Tuning an antibody against an XRE family transcriptional regulator

The target is an XRE family transcriptional regulator from Bacillota, or possibly one domain of it. The site spans helices and loops, mixing a hydrophobic patch with charged and polar side chains.

Target sequence: MYEKLRNIRNEKSITALEMANMLGLKTPAAYYKKETGTIKFSLEEAEKIAKFLGLPIEEIFFKTEVSETATTEG

Starting antibody Fv: VH: EVQLVESGGGLVQPGGSLRLSCAASGFTFEDYFMSWVRQAPGKGLEWVANIYTGTGNSYYLDSLKGRFTISRDNAKNSLYLQMNSLRAEDTAVYYCARDLPGYPGQLDPWGQGTLVTVSS VL: DIQMTQSPSSLSASVGDRVTITCRASQGIKKKLAWYQQKPGKAPKLLLYAISRLQSGVPSRFSGSGSGTDFTLTISSLQPEDFATYYCQQSRNEPWTFGQGTKVEIK

The two are predicted to dock like this:
């Protein structure tokens, strides 16, 4: 599940149909399979999404590390 | 600076054809949804069609399917509207418009429009 | 198709007045709501997008609010240059549709 992507898309109210049209997918369902992680995005698709949203790939696709993991390893 | 300039409007008889062009500059043309929107004299705005310039995927107002075709030429940074079997009710100013980055369907900028008059 | 209904169809107001225009969608449109200003003989100009986000270069006297199906454009202090027709527009479902317009006249 690409939760950051889903949250950004929902905040901007971008539809799955719009994402599918931008990526050249045939249906909104094909887009949802990628967003949920059932099917992977290609690098080209990730670049298109980042450009479309105006955000760096890491803000969309990478998990944010929080400092809590650093404090428990002693 | 982003600019959109429509051309190709004019007087045409019913049943005739016309091709509108929209020359775009100031942005990466293949990365946007773009639309045609029309406005009949003294009337409100009516969305006609859109296309994602990168993939060519498009959608049309149902009443215009089969008569109007939206297309683009990415090498020329140009959007087109082919209008066939024209009728008097197609008389309007036709605008091209680009979707706002990151907010598809919300249109900025618009061109200044080109007038199509369908009259015998 | 989603119908967009604006109210009022026209209004007259004085410079400095607070002006409110409403727009109702026939079904929920989430945040896919824009407002445009159109002056005679000119192309429409985007004022607000995503309900309430102000487009660059648009004066802060313009604001938007609402949710779901009911939306409002407010001009907090009407100026002579605000004489225009205003349109709301939904982009939730194709075909995208506009309200019928509200003509604002300055007394």

Numbering is sequential along each chain, and antibody residues are marked VH or VL. At the start, VH Phe33 and VH Pro104 together cover target Ile14, Glu18, Asn21, Met22 and Phe52, while VH Asp31 and VL Lys32 form salt bridges with target Lys51 and Glu18, respectively. All structures and outcomes here are computed predictions, untested by experiment. Each round mutates the parent, the best design so far, and only improvements are carried forward.

What happens with serine in place of VH Pro104 and leucine in place of VL Arg92? The modelled interaction gets much weaker, and no reliable pose emerges. The proline rests against target Ile14, Glu18 and Phe52, whereas the arginine only grazes target Thr15. Lost hydrophobic packing is the likelier cause, though the two mutations are not separated.

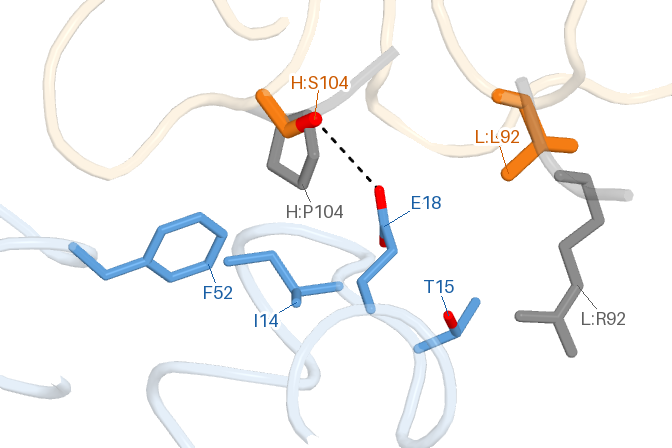
Serine in place of VH Pro104 and leucine in place of VL Arg92, with old side chains gray, new ones orange, and target Ile14, Thr15, Glu18 and Phe52 blue. Only one of the repeated predictions is pictured each time, with dashes for its possible hydrogen bonds; a bond that most other predictions lack is treated as absent in the text.

How does the design fare with glutamate in place of VH Phe33 and glutamine in place of VL Glu94? It underperforms badly in silico and cannot be placed with confidence. VL Glu94 hardly reaches target Leu17, but the phenylalanine contacts target Glu18, Asn21, Met22 and Phe52. A carboxylate there would plausibly be both poorly hydrated and repelled by Glu18.

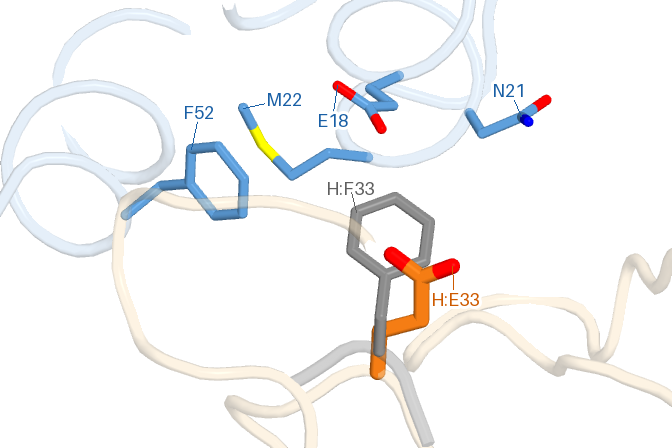
Glutamate in place of VH Phe33, laid onto the parent's pose, with target Glu18, Asn21, Met22 and Phe52.

What about leucine in place of VH Asp31 and phenylalanine in place of VH Pro104? This variant is expected to be a weaker binder. Leucine touches target Lys51 but gives up the salt bridge. The new ring keeps the proline's partners and adds target Met22, yet VH Phe33 loses target Glu18, Met22 and Phe52, suggesting that two rings compete for one patch.

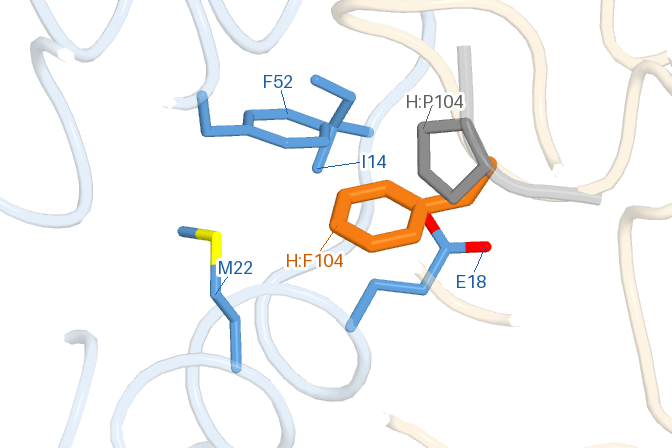
Phenylalanine in place of VH Pro104, with target Ile14, Glu18, Met22 and Phe52.

What does aspartate in place of VH Asn57 do? Predicted binding becomes far weaker, with no dependable pose. The asparagine lies against target Asn21. Aspartate has nearly the same shape, so the likely trouble is its negative charge or the loss of the amide's hydrogen bond donor.

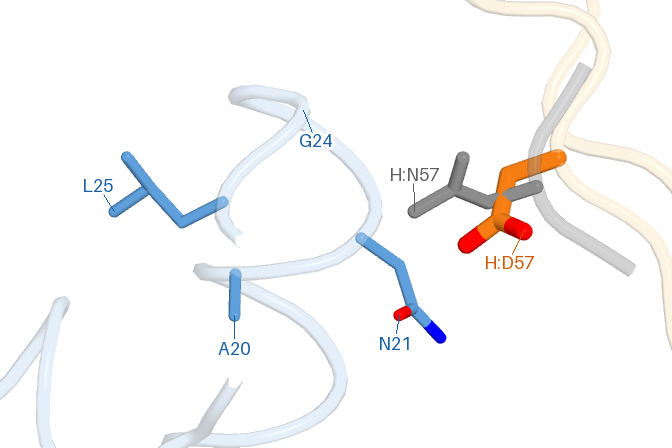
Aspartate in place of VH Asn57, with target Ala20, Asn21, Gly24 and Leu25.

How does isoleucine in place of VH Asp31 compare? It underperforms the parent in silico. Like leucine, it stays against target Lys51 without pairing with its charge, and VH Phe33 slips off target Met22. A hydrophobic side chain seems a poor trade for the salt bridge in this parent.

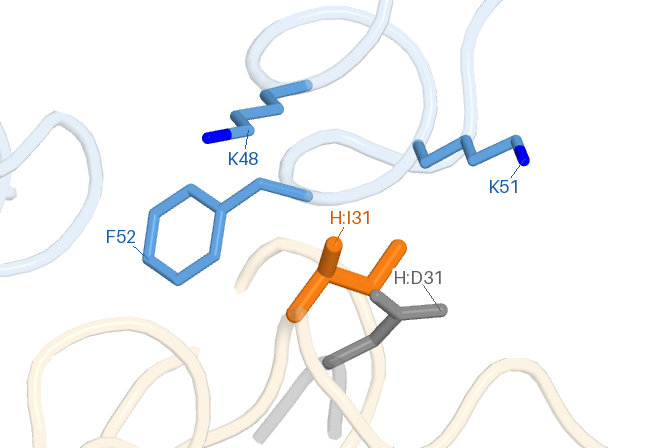
Isoleucine in place of VH Asp31, with target Lys48, Lys51 and Phe52.

What follows from tyrosine in place of VH Phe33 and glutamine in place of VH Tyr103? The modelled interaction weakens sharply, leaving no trustworthy pose. The added hydroxyl may sit badly near target Met22 and Phe52, while glutamine removes the ring that lies along target Lys12. Either or both could be responsible.

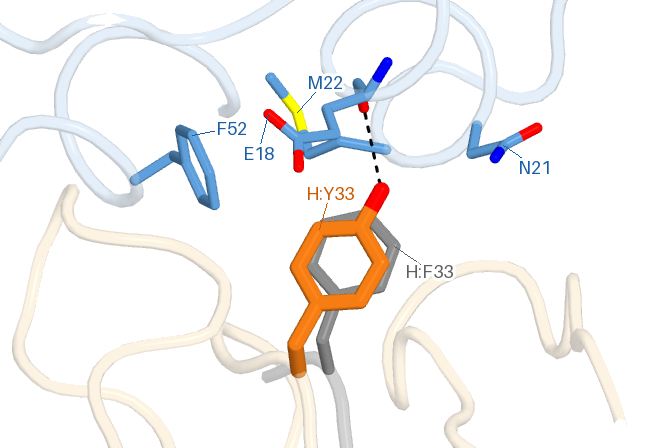
Tyrosine in place of VH Phe33, with target Glu18, Asn21, Met22 and Phe52.

And valine in place of VH Tyr52, with asparagine in place of VH Pro104? A weaker binder is expected. The pose shifts, and valine meets target Asn21 where tyrosine met Met22. Asparagine keeps target Phe52 but loses Ile14 and Glu18. New hydrogen bonds elsewhere apparently fail to repay the lost packing.

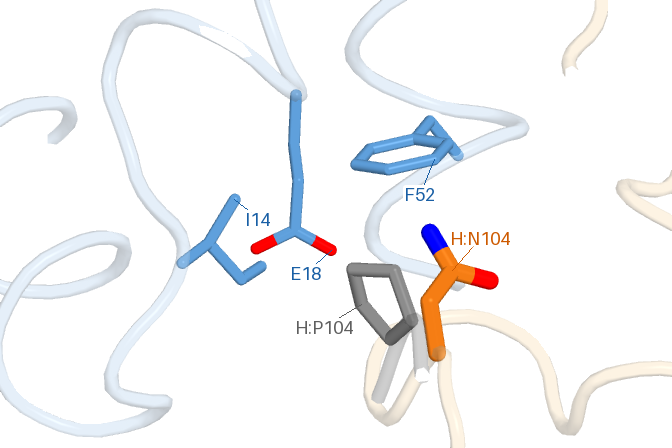
Asparagine in place of VH Pro104, with target Ile14, Glu18 and Phe52.

What is the effect of lysine in place of VH Pro104? The design greatly underperforms in silico, and its placement is uncertain. Although target Glu18 offers an opposite charge, Ile14 and Phe52 are hydrophobic. Taken with the serine, phenylalanine and asparagine variants, this suggests a spot suited to a compact nonpolar residue, and perhaps a loop that needs proline's rigidity.

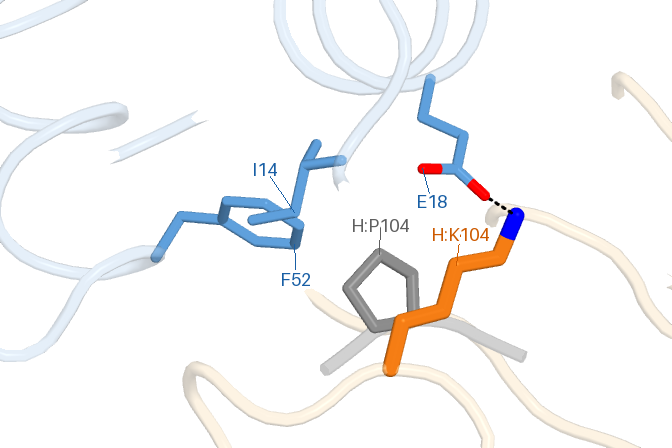
Lysine in place of VH Pro104, with target Ile14, Glu18 and Phe52.

What is the effect of lysine in place of VH Pro101? The modelled interaction gets stronger, and this becomes the parent. This proline makes no lasting contact, whereas lysine hydrogen bonds to the backbone of target Lys51 and touches target Gly54. That added reach seems to outweigh the loss of the salt bridge between VH Asp31 and target Lys51.

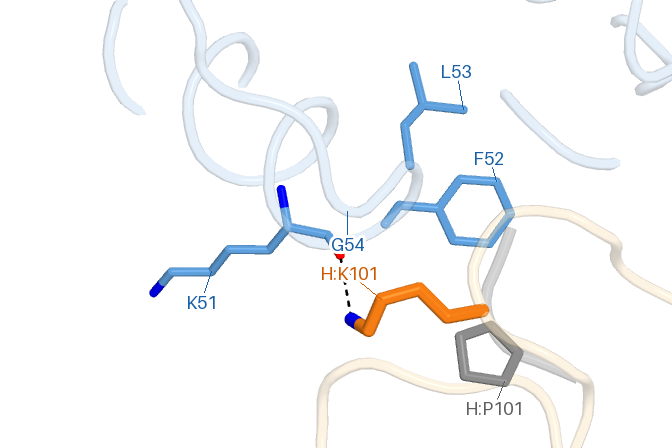
Lysine in place of VH Pro101, with target Lys51, Phe52, Leu53 and Gly54.

How does arginine in place of VH Tyr103 fare? It is expected to give a weaker binder. In this parent, tyrosine both lies against target Lys12 and hydrogen bonds to it. Arginine gains a salt bridge to target Glu11, but drops that hydrogen bond and brings positive charge close to Lys12, probably the greater cost.

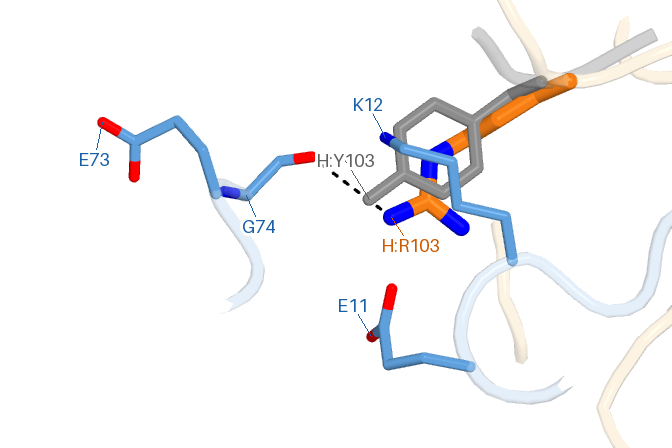
Arginine in place of VH Tyr103, with target residues including Glu11 and Lys12.

What comes of tyrosine in place of VH Gly54 and asparagine in place of VL Arg53? Predicted binding is essentially unchanged, so the parent stays. Tyrosine reaches target Met22 and Lys48 from a previously idle position, while asparagine forfeits the arginine's salt bridge to target Glu11. Gain and loss may cancel in this round.

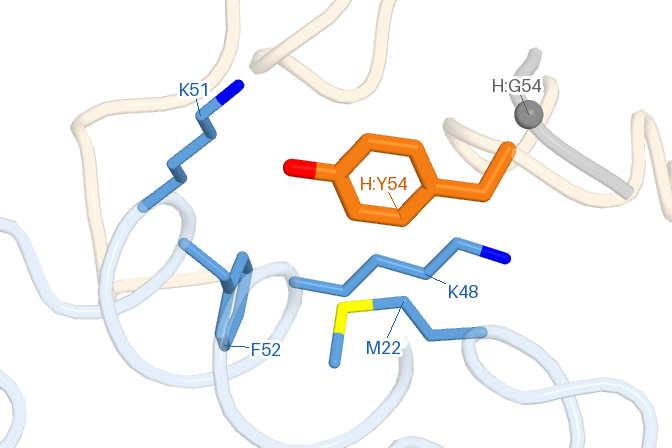
Tyrosine in place of VH Gly54, with target Met22, Lys48, Lys51 and Phe52.

What about leucine in place of VH Phe33 and phenylalanine in place of VH Tyr52? The modelled interaction gets weaker. Leucine holds target Phe52 but lets go of Glu18 and Asn21. The new ring at VH position 52 picks those up and keeps target Met22, but loses target Phe52. This reshuffling seems not to replace a broad aromatic face at VH position 33.

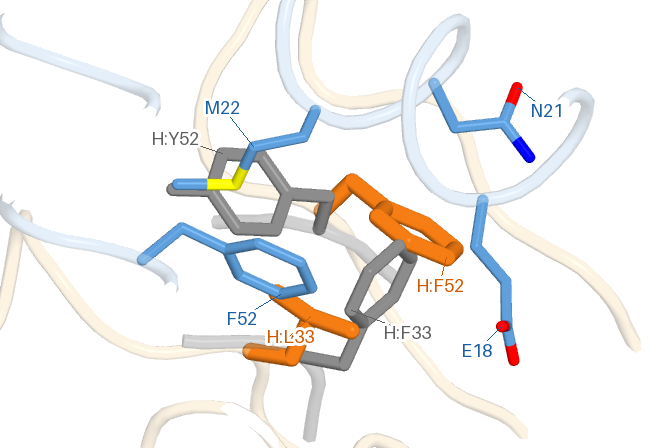
Leucine in place of VH Phe33 and phenylalanine in place of VH Tyr52, with target Glu18, Asn21, Met22 and Phe52.

What happens with arginine in place of VL Lys32 and phenylalanine in place of VL Glu94? The variant outperforms the parent in silico, and both mutations are kept. Arginine preserves the salt bridge to target Glu18 and adds a hydrogen bond to the backbone of target Ser13. Phenylalanine, like the glutamate, merely brushes target Leu17, though removing an acid near Glu18 might help. Neither mutation can be credited alone.

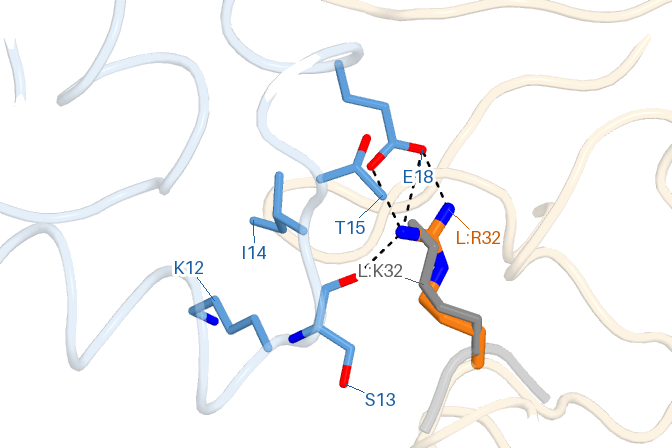
Arginine in place of VL Lys32, with target residues including Ser13 and Glu18.

How do leucine in place of VH Phe33 and serine in place of VH Gly102 work out? This design is expected to be a much weaker binder. Leucine again loses target Glu18 and Asn21. Serine retains the glycine's backbone hydrogen bond to target Phe52 and adds contacts with target Lys12 and Leu53. The contacts do not explain so large a drop, though replacing glycine may strain the loop.

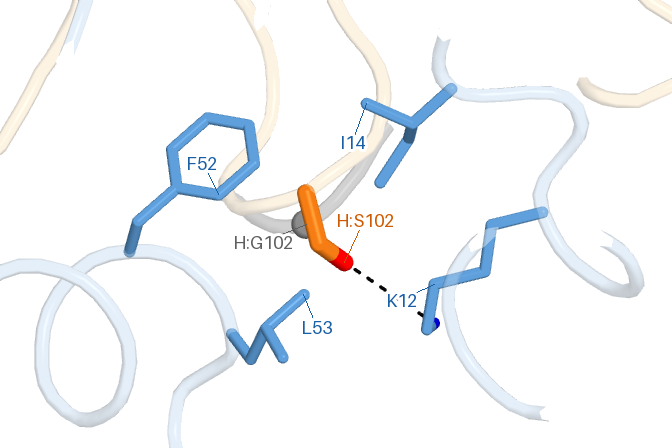
Serine in place of VH Gly102, with target Lys12, Ile14, Phe52 and Leu53.

What follows from lysine in place of VH Asp31 and histidine in place of VH Tyr59? The modelled interaction gets stronger, and both mutations are carried forward. Lysine puts a like charge near target Lys51, and histidine only skims target Leu17 where tyrosine had no stable contact, so neither obviously explains the gain. The aspartate has already lost its salt bridge, which may make it cheap to replace. Repacking may also matter, as VH Phe33 regains target Met22 and VH Tyr52 moves onto target Glu18 and Asn21.

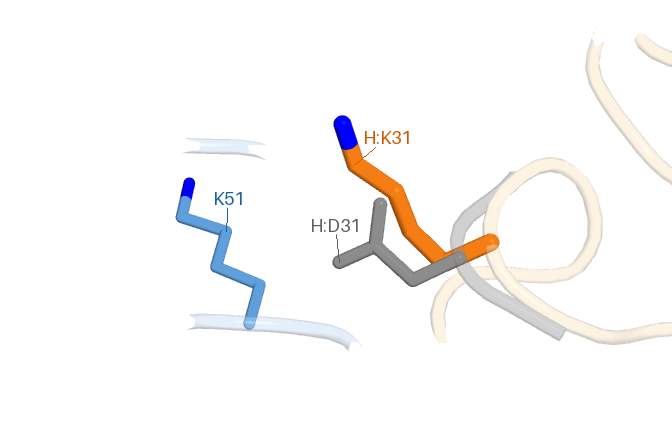
Lysine in place of VH Asp31, with target Lys51.

That design is the best overall, with a confidently modelled interface, and is expected to be a much stronger binder than the start. It carries VH Lys31, His59 and Lys101, with VL Arg32 and Phe94.

Final sequence: VH: EVQLVESGGGLVQPGGSLRLSCAASGFTFEKYFMSWVRQAPGKGLEWVANIYTGTGNSHYLDSLKGRFTISRDNAKNSLYLQMNSLRAEDTAVYYCARDLKGYPGQLDPWGQGTLVTVSS VL: DIQMTQSPSSLSASVGDRVTITCRASQGIKKRLAWYQQKPGKAPKLLLYAISRLQSGVPSRFSGSGSGTDFTLTISSLQPEDFATYYCQQSRNFPWTFGQGTKVEIK

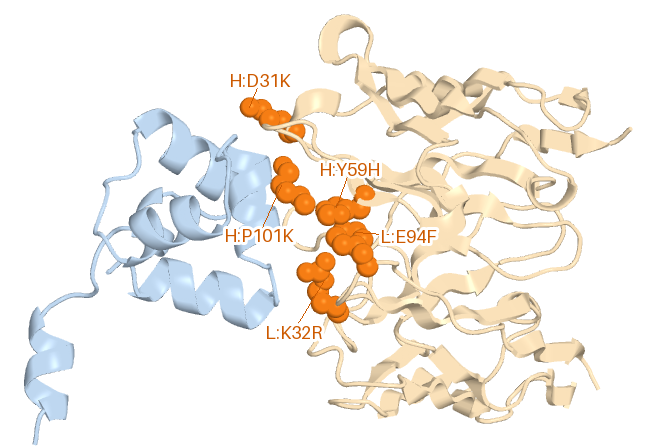
The final complex, with the target pale blue, the antibody pale orange, and side chains that differ from the start as orange spheres.

For this target, the predictions favor a snug nonpolar center, with phenylalanine at VH 33 and proline at VH 104 covering target Met22, Phe52 and the side of Glu18. Around it, they favor neutral polar residues facing target Asn21 (VH Tyr52, Thr55 and Asn57), a long lysine at VH 101 reaching target Lys51 and Phe52, and tyrosine at VH 103 against target Lys12. Glycine is the safer choice at VH 102, whose backbone bonds to target Phe52. Positive side chains suit the acidic flank, where VL Lys31 pairs with target Glu11 and VL Arg32 with target Glu18.

The predictions argue against an acid at VH 57, arginine at VH 103, and a hydrophobic replacement at VH 31 while its salt bridge is intact. Above all, they disfavor disturbing the center: every variant that changes VH Phe33 or VH Pro104 underperforms in silico, although most carry a second mutation too.